A binder for this Type VI secretion protein from Alcaligenaceae had to fit a chemically mixed surface. The largely helical site combined aromatic and aliphatic side chains with glycines, arginines, glutamates and a short loop, so the problem was to cover nonpolar surface while accommodating the charges and backbone groups among it.

The target sequence was: MSARWMAAALLAWPLAACAATSGQAGGQARGAQTEAQRLEKFAVSQCLMRAFPDTPVAADARRASGGYVELGSAPEDVYGQIVEVVQAYRAKPYRSKSGESLHVMQCLDLLNDPALQTLVEPYR

The starting design, a 67-residue helical minibinder, was: MSEELRRAAKRFLDLEDTPGPDLEELRREAKEVLELLDEEEEENGEMSEEEKSLYRAAFYYAHIMNN

Co-folded model of the target and the binder:
Amino acid sequence: MSARWMAAALLAWPLAACAATSGQAGGQARGAQTEAQRLEKFAVSQCLMRAFPDTPVAADARRASGGYVELGSAPEDVYGQIVEVVQAYRAKPYRSKSGESLHVMQCLDLLNDPALQTLVEPYR
Amino acid sequence: MSEELRRAAKRFLDLEDTPGPDLEELRREAKEVLELLDEEEEENGEMSEEEKSLYRAAFYYAHIMNN
Repeated sequence: MSARWMAAALLAWPLAACAATSGQAGGQARGAQTEAQRLEKFAVSQCLMRAFPDTPVAADARRASGGYVELGSAPEDVYGQIVEVVQAYRAKPYRSKSGESLHVMQCLDLLNDPALQTLVEPYR
Repeated sequence: MSEELRRAAKRFLDLEDTPGPDLEELRREAKEVLELLDEEEEENGEMSEEEKSLYRAAFYYAHIMNN
């Protein structure tokens, strides 16, 4: 029993070490990533994941989305609401003059979507 | 952290880190972790920071990833 408790304490060690190395960047709150920014990055990652199905980009974006959720603090239902906004935004046509898809532009322009900004505003 | 939860967390995290994982299996493993974390919180009180982080990761794969 005691050895398992010591192992759990060892697993918590990396978090303390990371906190100890957060020097000058931690002192500049405006330069640090806000919760609203993490939610926006979650939204972009979700957009890219869906825009490029069955690609290495989608796999990377899926992991990035999970990372932003893990690092974040927003209530769980906010992420589901953001996914709904992403899905609706993806329905908009984004094509070049030659008719080629512009998925990356669409996912970047998602940052300007009023529905997304309404969802993230409480976390600024 | 219970032994059952520790084993489930290991399976979930290993699968999450696997290139091209079976997403249905990943979802199932994530749901098991959530269930065990709920039981852990009921029995032992508030979750640790490590358990909260695990919960958020499992929640994503269980409920968000493919919706």

All structures and outcomes here came from prediction, and none from measurement. The binder met the target mainly through its third helix. Each step was made on, and compared with, the best design so far, which I call the template.

The first edit was F59W, at a phenylalanine on binder helix 3 that lay against target E76. Binding was predicted to stay about the same, and the template kept F59. The tryptophan reached target V69 and Y79 as well as E76, but binder I64 lost its contacts with target F42 and Y79. The larger ring may simply have traded one patch of packing for another.

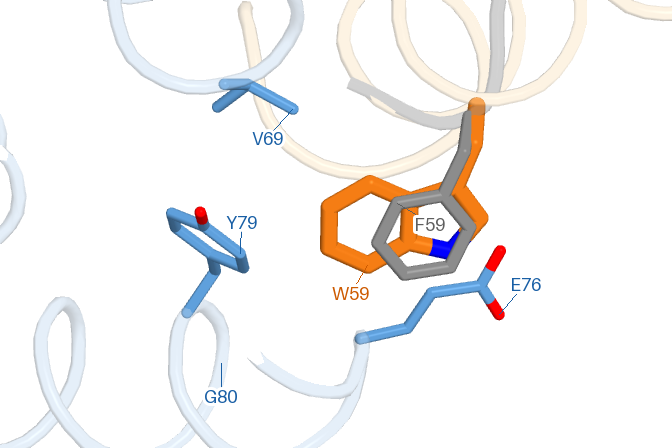
F59W beside target V69, E76, Y79 and G80, with the old side chain in gray, the new one in orange and target residues in blue. Throughout, dashed lines are the polar contacts of just the one model drawn; a bond that most other predictions lack is treated as absent in the text.

I64N changed the isoleucine near the end of helix 3, which rested against target F42 and Y79. This was predicted to impair binding severely, and the edit was dropped. The variant could not be placed reliably on the target. A polar amide was probably a poor substitute for a branched hydrocarbon beside two aromatic rings.

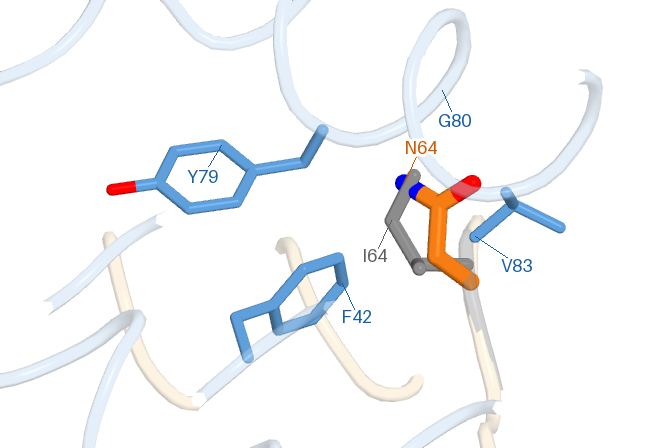
I64N laid onto the template's pose, with target F42, Y79, G80 and V83.

On binder helix 1, L13R replaced a leucine that had no consistent contact with the target. The edit was predicted to improve binding greatly, and the variant became the template. R13 formed a salt bridge with target E70, while binder A57 settled against that glutamate and binder E16 came close to it despite their like charges. The long, positive side chain most likely helped by giving helix 1 its own hold on the target.

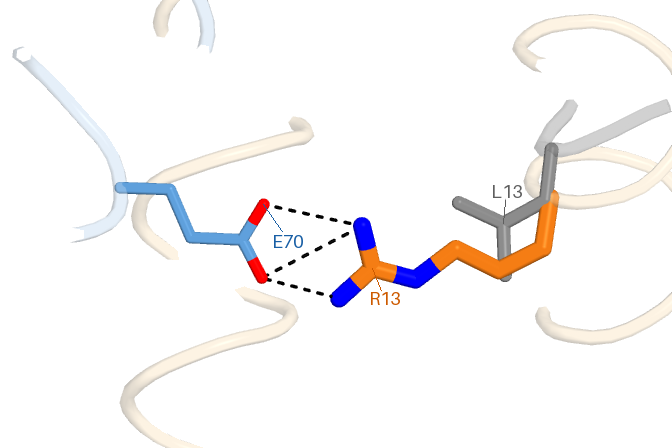
L13R and target E70.

With R13 in place, S53R altered a helix 3 serine that was hydrogen-bonded to the same target E70. Predicted binding was essentially unchanged, so the serine stayed. The new arginine only grazed the glutamate, which suggested that a nearby positive charge added little without the geometry to pair with it.

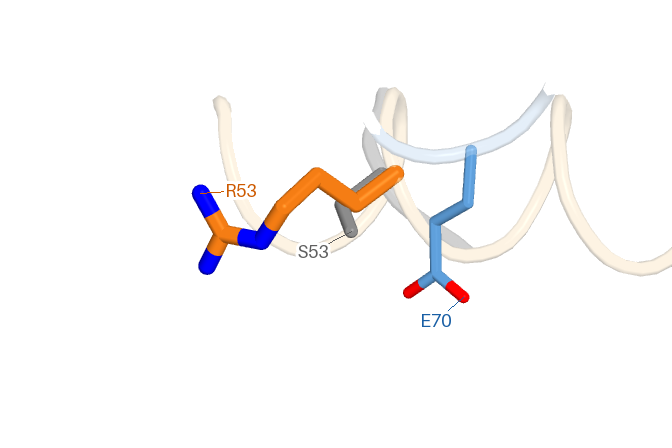
S53R and target E70.

The next step, E16H, replaced the helix 1 glutamate that sat close to the negative charge of target E70. It was predicted to impair binding strongly and was not kept. H16 made no steady target contact, and the backbone of binder N67 lost a hydrogen bond to target R50. Removing an apparent repulsion might have been expected to help, and the local contacts did not explain the result. E16 may have helped to position binder R13, one turn away, but that remained a guess.

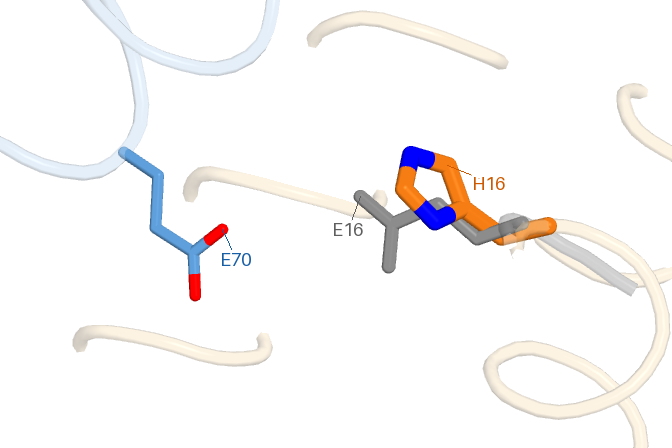
E16H and target E70.

Y60D changed a helix 3 tyrosine that lay across target F42, S65, G66 and V69 and made a hydrogen bond to the backbone of target R62. The substitution was predicted to impair binding heavily, and the tyrosine was retained. No dependable pose emerged. A glycine in a helix leaves room for a ring to approach the backbone, and a short, charged aspartate could presumably neither fill that space nor tolerate burial there.

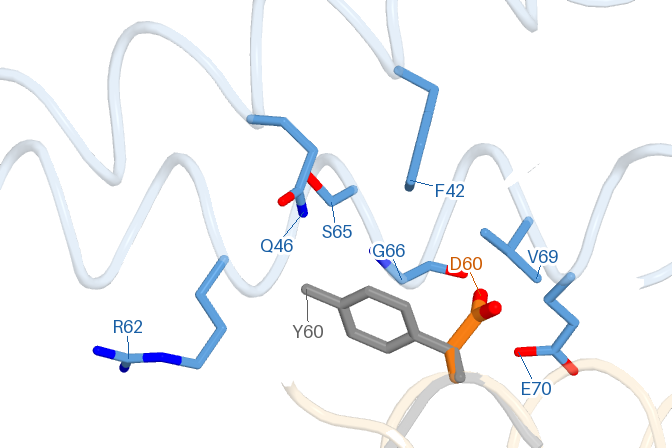
Y60D superimposed on the template's pose, among target F42, Q46, R62, S65, G66, V69 and E70.

F59A cut the binder ring that leaned on target E76 down to a methyl group. This was predicted to impair binding sharply, leaving the template as it was. The binder's position on the target became uncertain, so the phenylalanine apparently contributed more than its modest contact suggested.

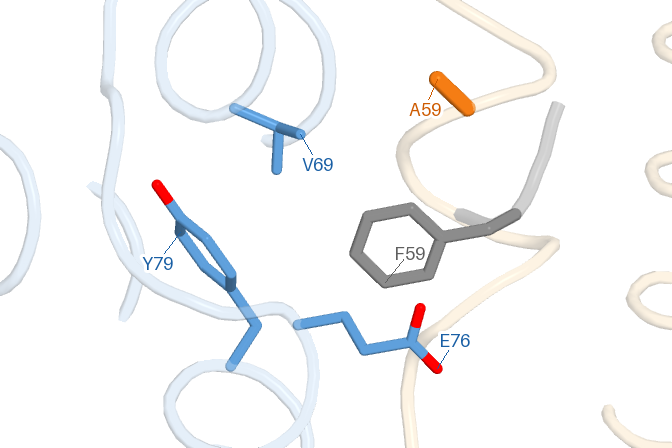
F59A with target V69, E76 and Y79.

F59L then put a medium-sized aliphatic side chain in place of that same ring against target E76. Leucine, too, was predicted to impair binding by a wide margin and was discarded. Again there was no trustworthy pose. Since tryptophan had been tolerated while alanine and leucine had not, the position seemed to need a broad aromatic face, beyond mere hydrophobicity.

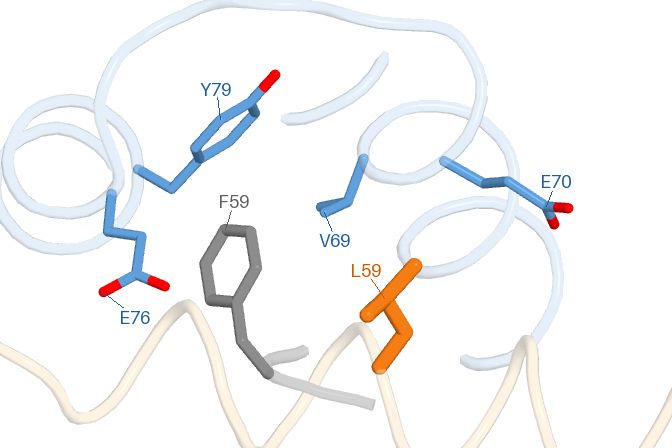
F59L with target V69, E70, E76 and Y79.

R56L replaced a helix 3 arginine that lay along target loop residues G72 and S73, hydrogen-bonding to the target backbone at V69, G72 and A74 and also to target Y79. The edit was predicted to impair binding drastically and was set aside. The complex could not be modelled with confidence. A guanidinium group can donate hydrogen bonds to several carbonyls at once, and leucine's inability to do so was the likely cause.

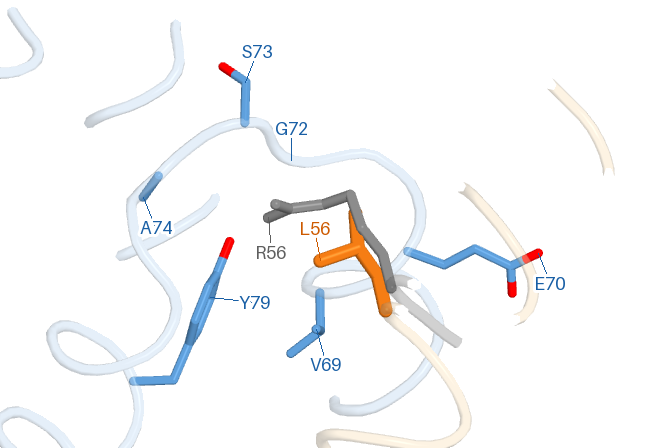
R56L beside target V69, E70, G72, S73, A74 and Y79.

R56Q exchanged the same arginine, with its bonds to the target backbone and Y79, for a neutral polar residue. Glutamine was likewise predicted to impair binding severely, so R56 remained. This variant also lacked a reliable pose. Polarity alone appeared insufficient, and the two substitutions together pointed to a need for arginine's reach, charge or array of donors.

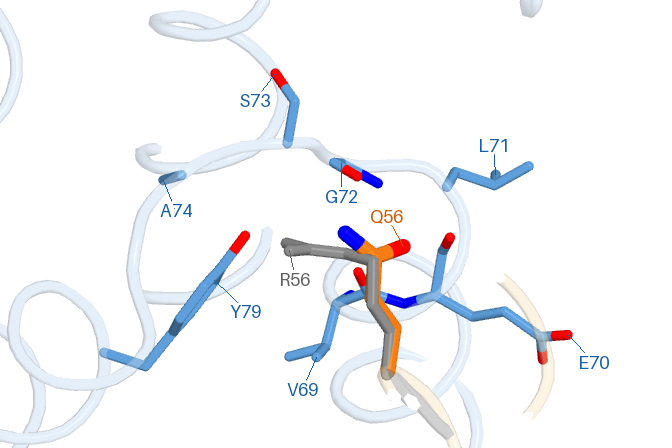
R56Q laid onto the template's pose, with target V69 through A74 and Y79.

Y61D changed a helix 3 tyrosine that only brushed target R63 in this template. It was predicted to impair binding greatly and was not carried forward. D61 made only glancing contact with target R62, without a salt bridge, and binder R56 gained a contact with target E70. These small shifts did not account for so large a loss. Aspartate is a poor helix former and may have unsettled the main binding helix.

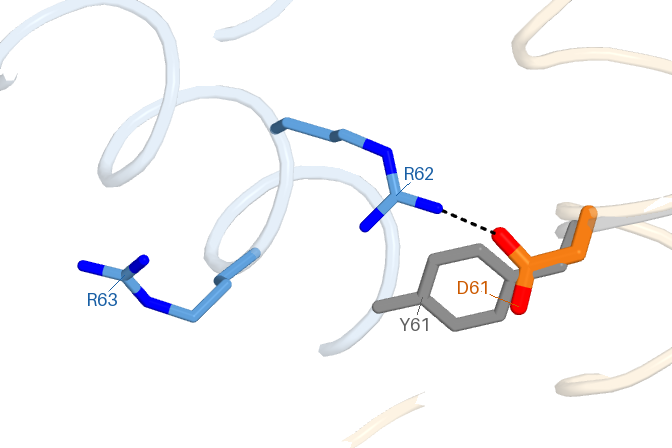
Y61D near target R62 and R63.

R56L+N67V paired replacement of the binder's loop-binding arginine with an edit at its C-terminal asparagine, whose backbone was hydrogen-bonded to target R50. Together they were predicted to impair binding strongly, and neither was kept. No convincing pose was found. R56L alone had been enough for such a loss, so the step said little about valine at position 67.

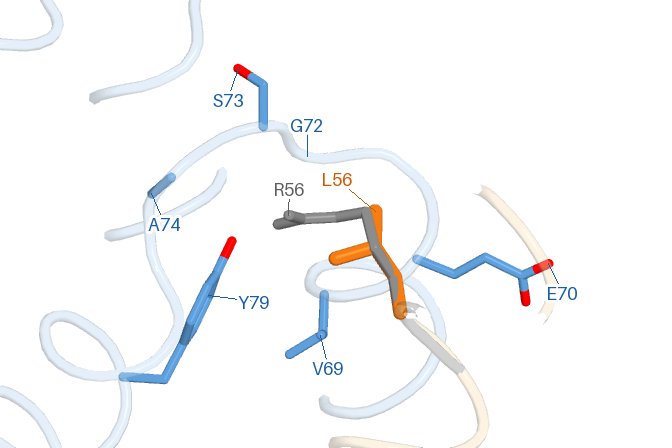
R56L from the paired variant, overlaid on the template's pose with target V69, E70, G72, S73, A74 and Y79.

L23M+M65V changed two binder residues that both touched target R62, one on helix 2 and the other in the tail after helix 3. The pair was predicted to leave binding about where it was, and the template stood. M23 and V65 both still lay against R62. This patch seemed to accept different nonpolar shapes, although opposing effects of the two edits could not be excluded.

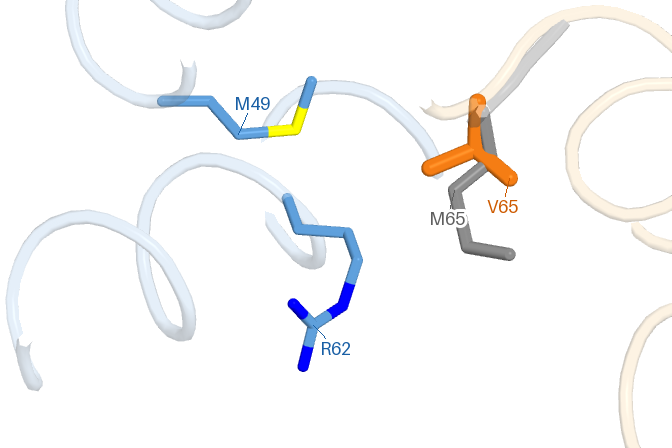
M65V with target M49 and R62.

Y60N+I64Y altered both the binder tyrosine spanning target F42, S65, G66 and V69 and the binder isoleucine against target F42 and Y79. The combination was predicted to impair binding heavily and was rejected. It gave no reliable placement. Loss of the ring at position 60 was a plausible cause, given Y60D, but a bulky tyrosine at 64 could also have crowded the interface, and the effects could not be separated.

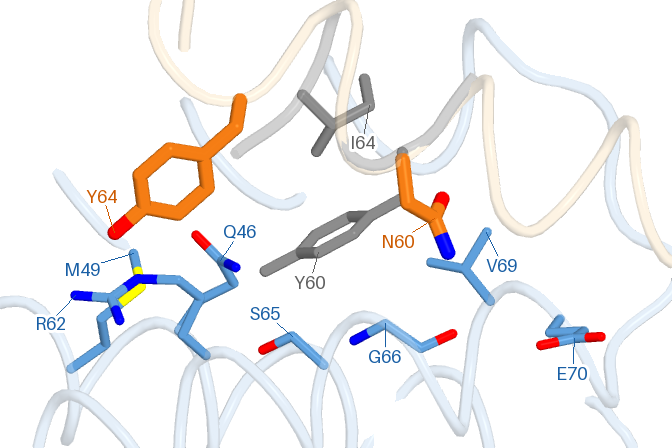
Y60N+I64Y laid onto the template's pose, with target Q46, M49, R62, S65, G66, V69 and E70.

Y55H replaced a helix 3 tyrosine that formed a hydrogen bond with target E76. This edit was predicted to improve binding, and H55 joined R13 in the template. Histidine was hydrogen-bonded to the same glutamate, so the contacts offered no clear explanation. The smaller ring may have made the bond with better geometry, or carried some positive charge beside the carboxylate.

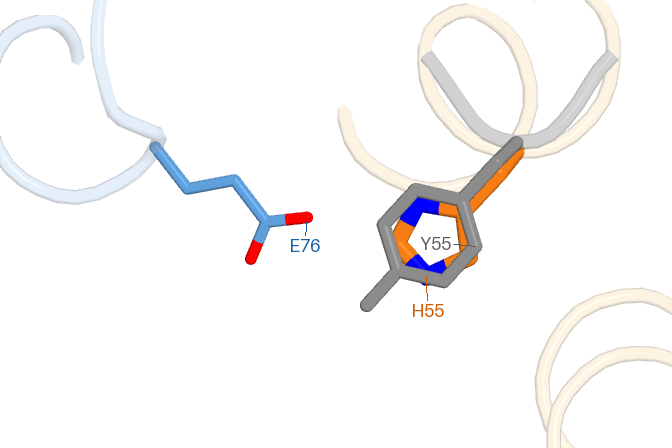
Y55H and target E76.

T18D+N67M combined an edit in the loop after binder helix 1, where threonine had no steady target contact, with one at the terminal asparagine, whose backbone now bonded to target R50 and Q87. The pair was predicted to improve binding, and both edits entered the template. M67 kept the backbone bond to R50, lost that to Q87 and laid its side chain on target G80 and V83, while binder Y61 came to rest on target R62. D18 made no steady contact. The methionine's nonpolar packing was the more visible explanation, but neither edit was tested alone, and an indirect contribution from D18 remained possible.

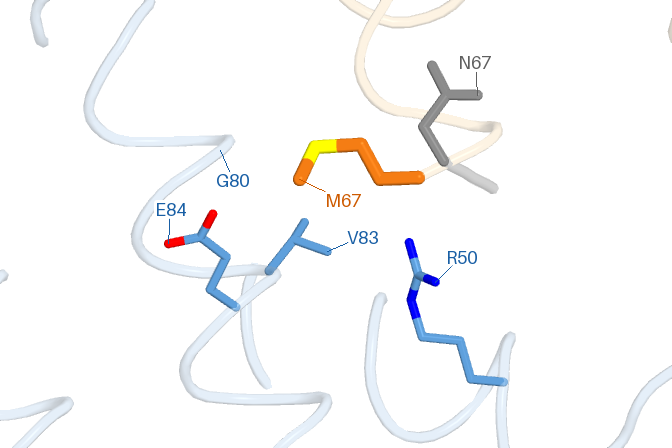
N67M with target R50, G80, V83 and E84.

S53R was tried again on this template, where the binder serine still formed its hydrogen bond with target E70. Once more, predicted binding hardly moved, and S53 was retained. The arginine now lay against E70 but formed no salt bridge, so its packing may only have made up for the lost hydrogen bond.

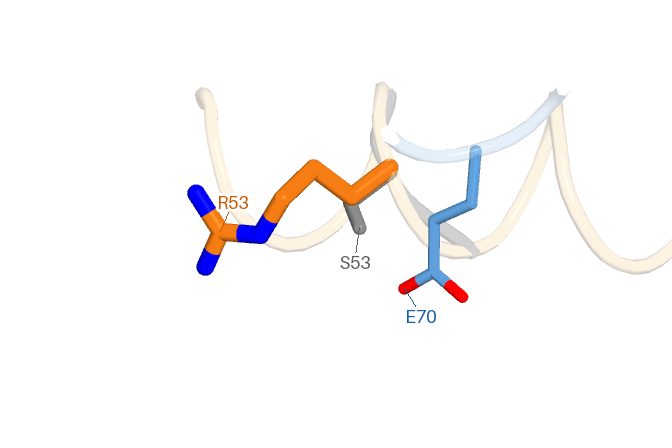
S53R on the updated template, beside target E70.

The best design overall carried L13R+T18D+Y55H+N67M. Together these edits were predicted to improve binding greatly over the start, and the interface was modelled with confidence.

Its sequence was: MSEELRRAAKRFRDLEDDPGPDLEELRREAKEVLELLDEEEEENGEMSEEEKSLHRAAFYYAHIMNM

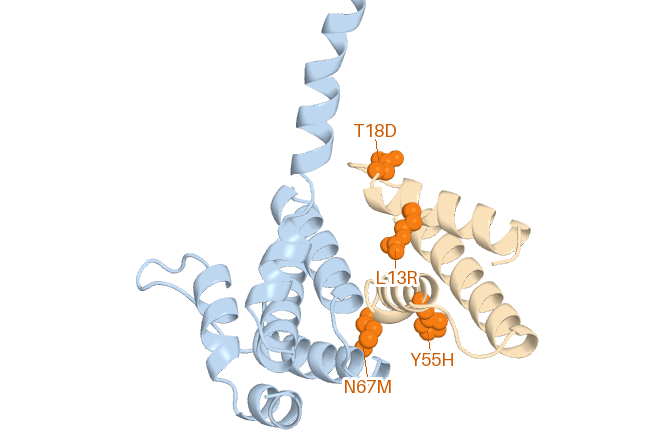
The whole final complex, with the target in pale blue, the binder in pale orange and the side chains that differ from the start as orange spheres.

For this target, the predictions favored an interface carried by binder helix 3. That meant arginine at 56 to bond with the backbone in and beside the target loop, an aromatic ring at 59 against target E76, tyrosine at 60 across the surface around target G66, and a nonpolar side chain such as isoleucine at 64 against target F42 and Y79. Around that core they favored arginine at binder position 13 to pair with target E70, histidine at 55 beside target E76, and methionine at 67 over target G80 and V83, the last tested only with aspartate at 18. Binder positions 23, 53 and 65 tolerated the alternatives tried, without gain.

The predictions argued against losing the rings at binder positions 59 and 60, replacing R56 with a shorter neutral residue, or putting a small polar group at 64. They also warned against judging by charge alone, since replacing binder E16 with histidine near a target glutamate and placing aspartate at 61 near target arginines were both predicted to impair binding severely.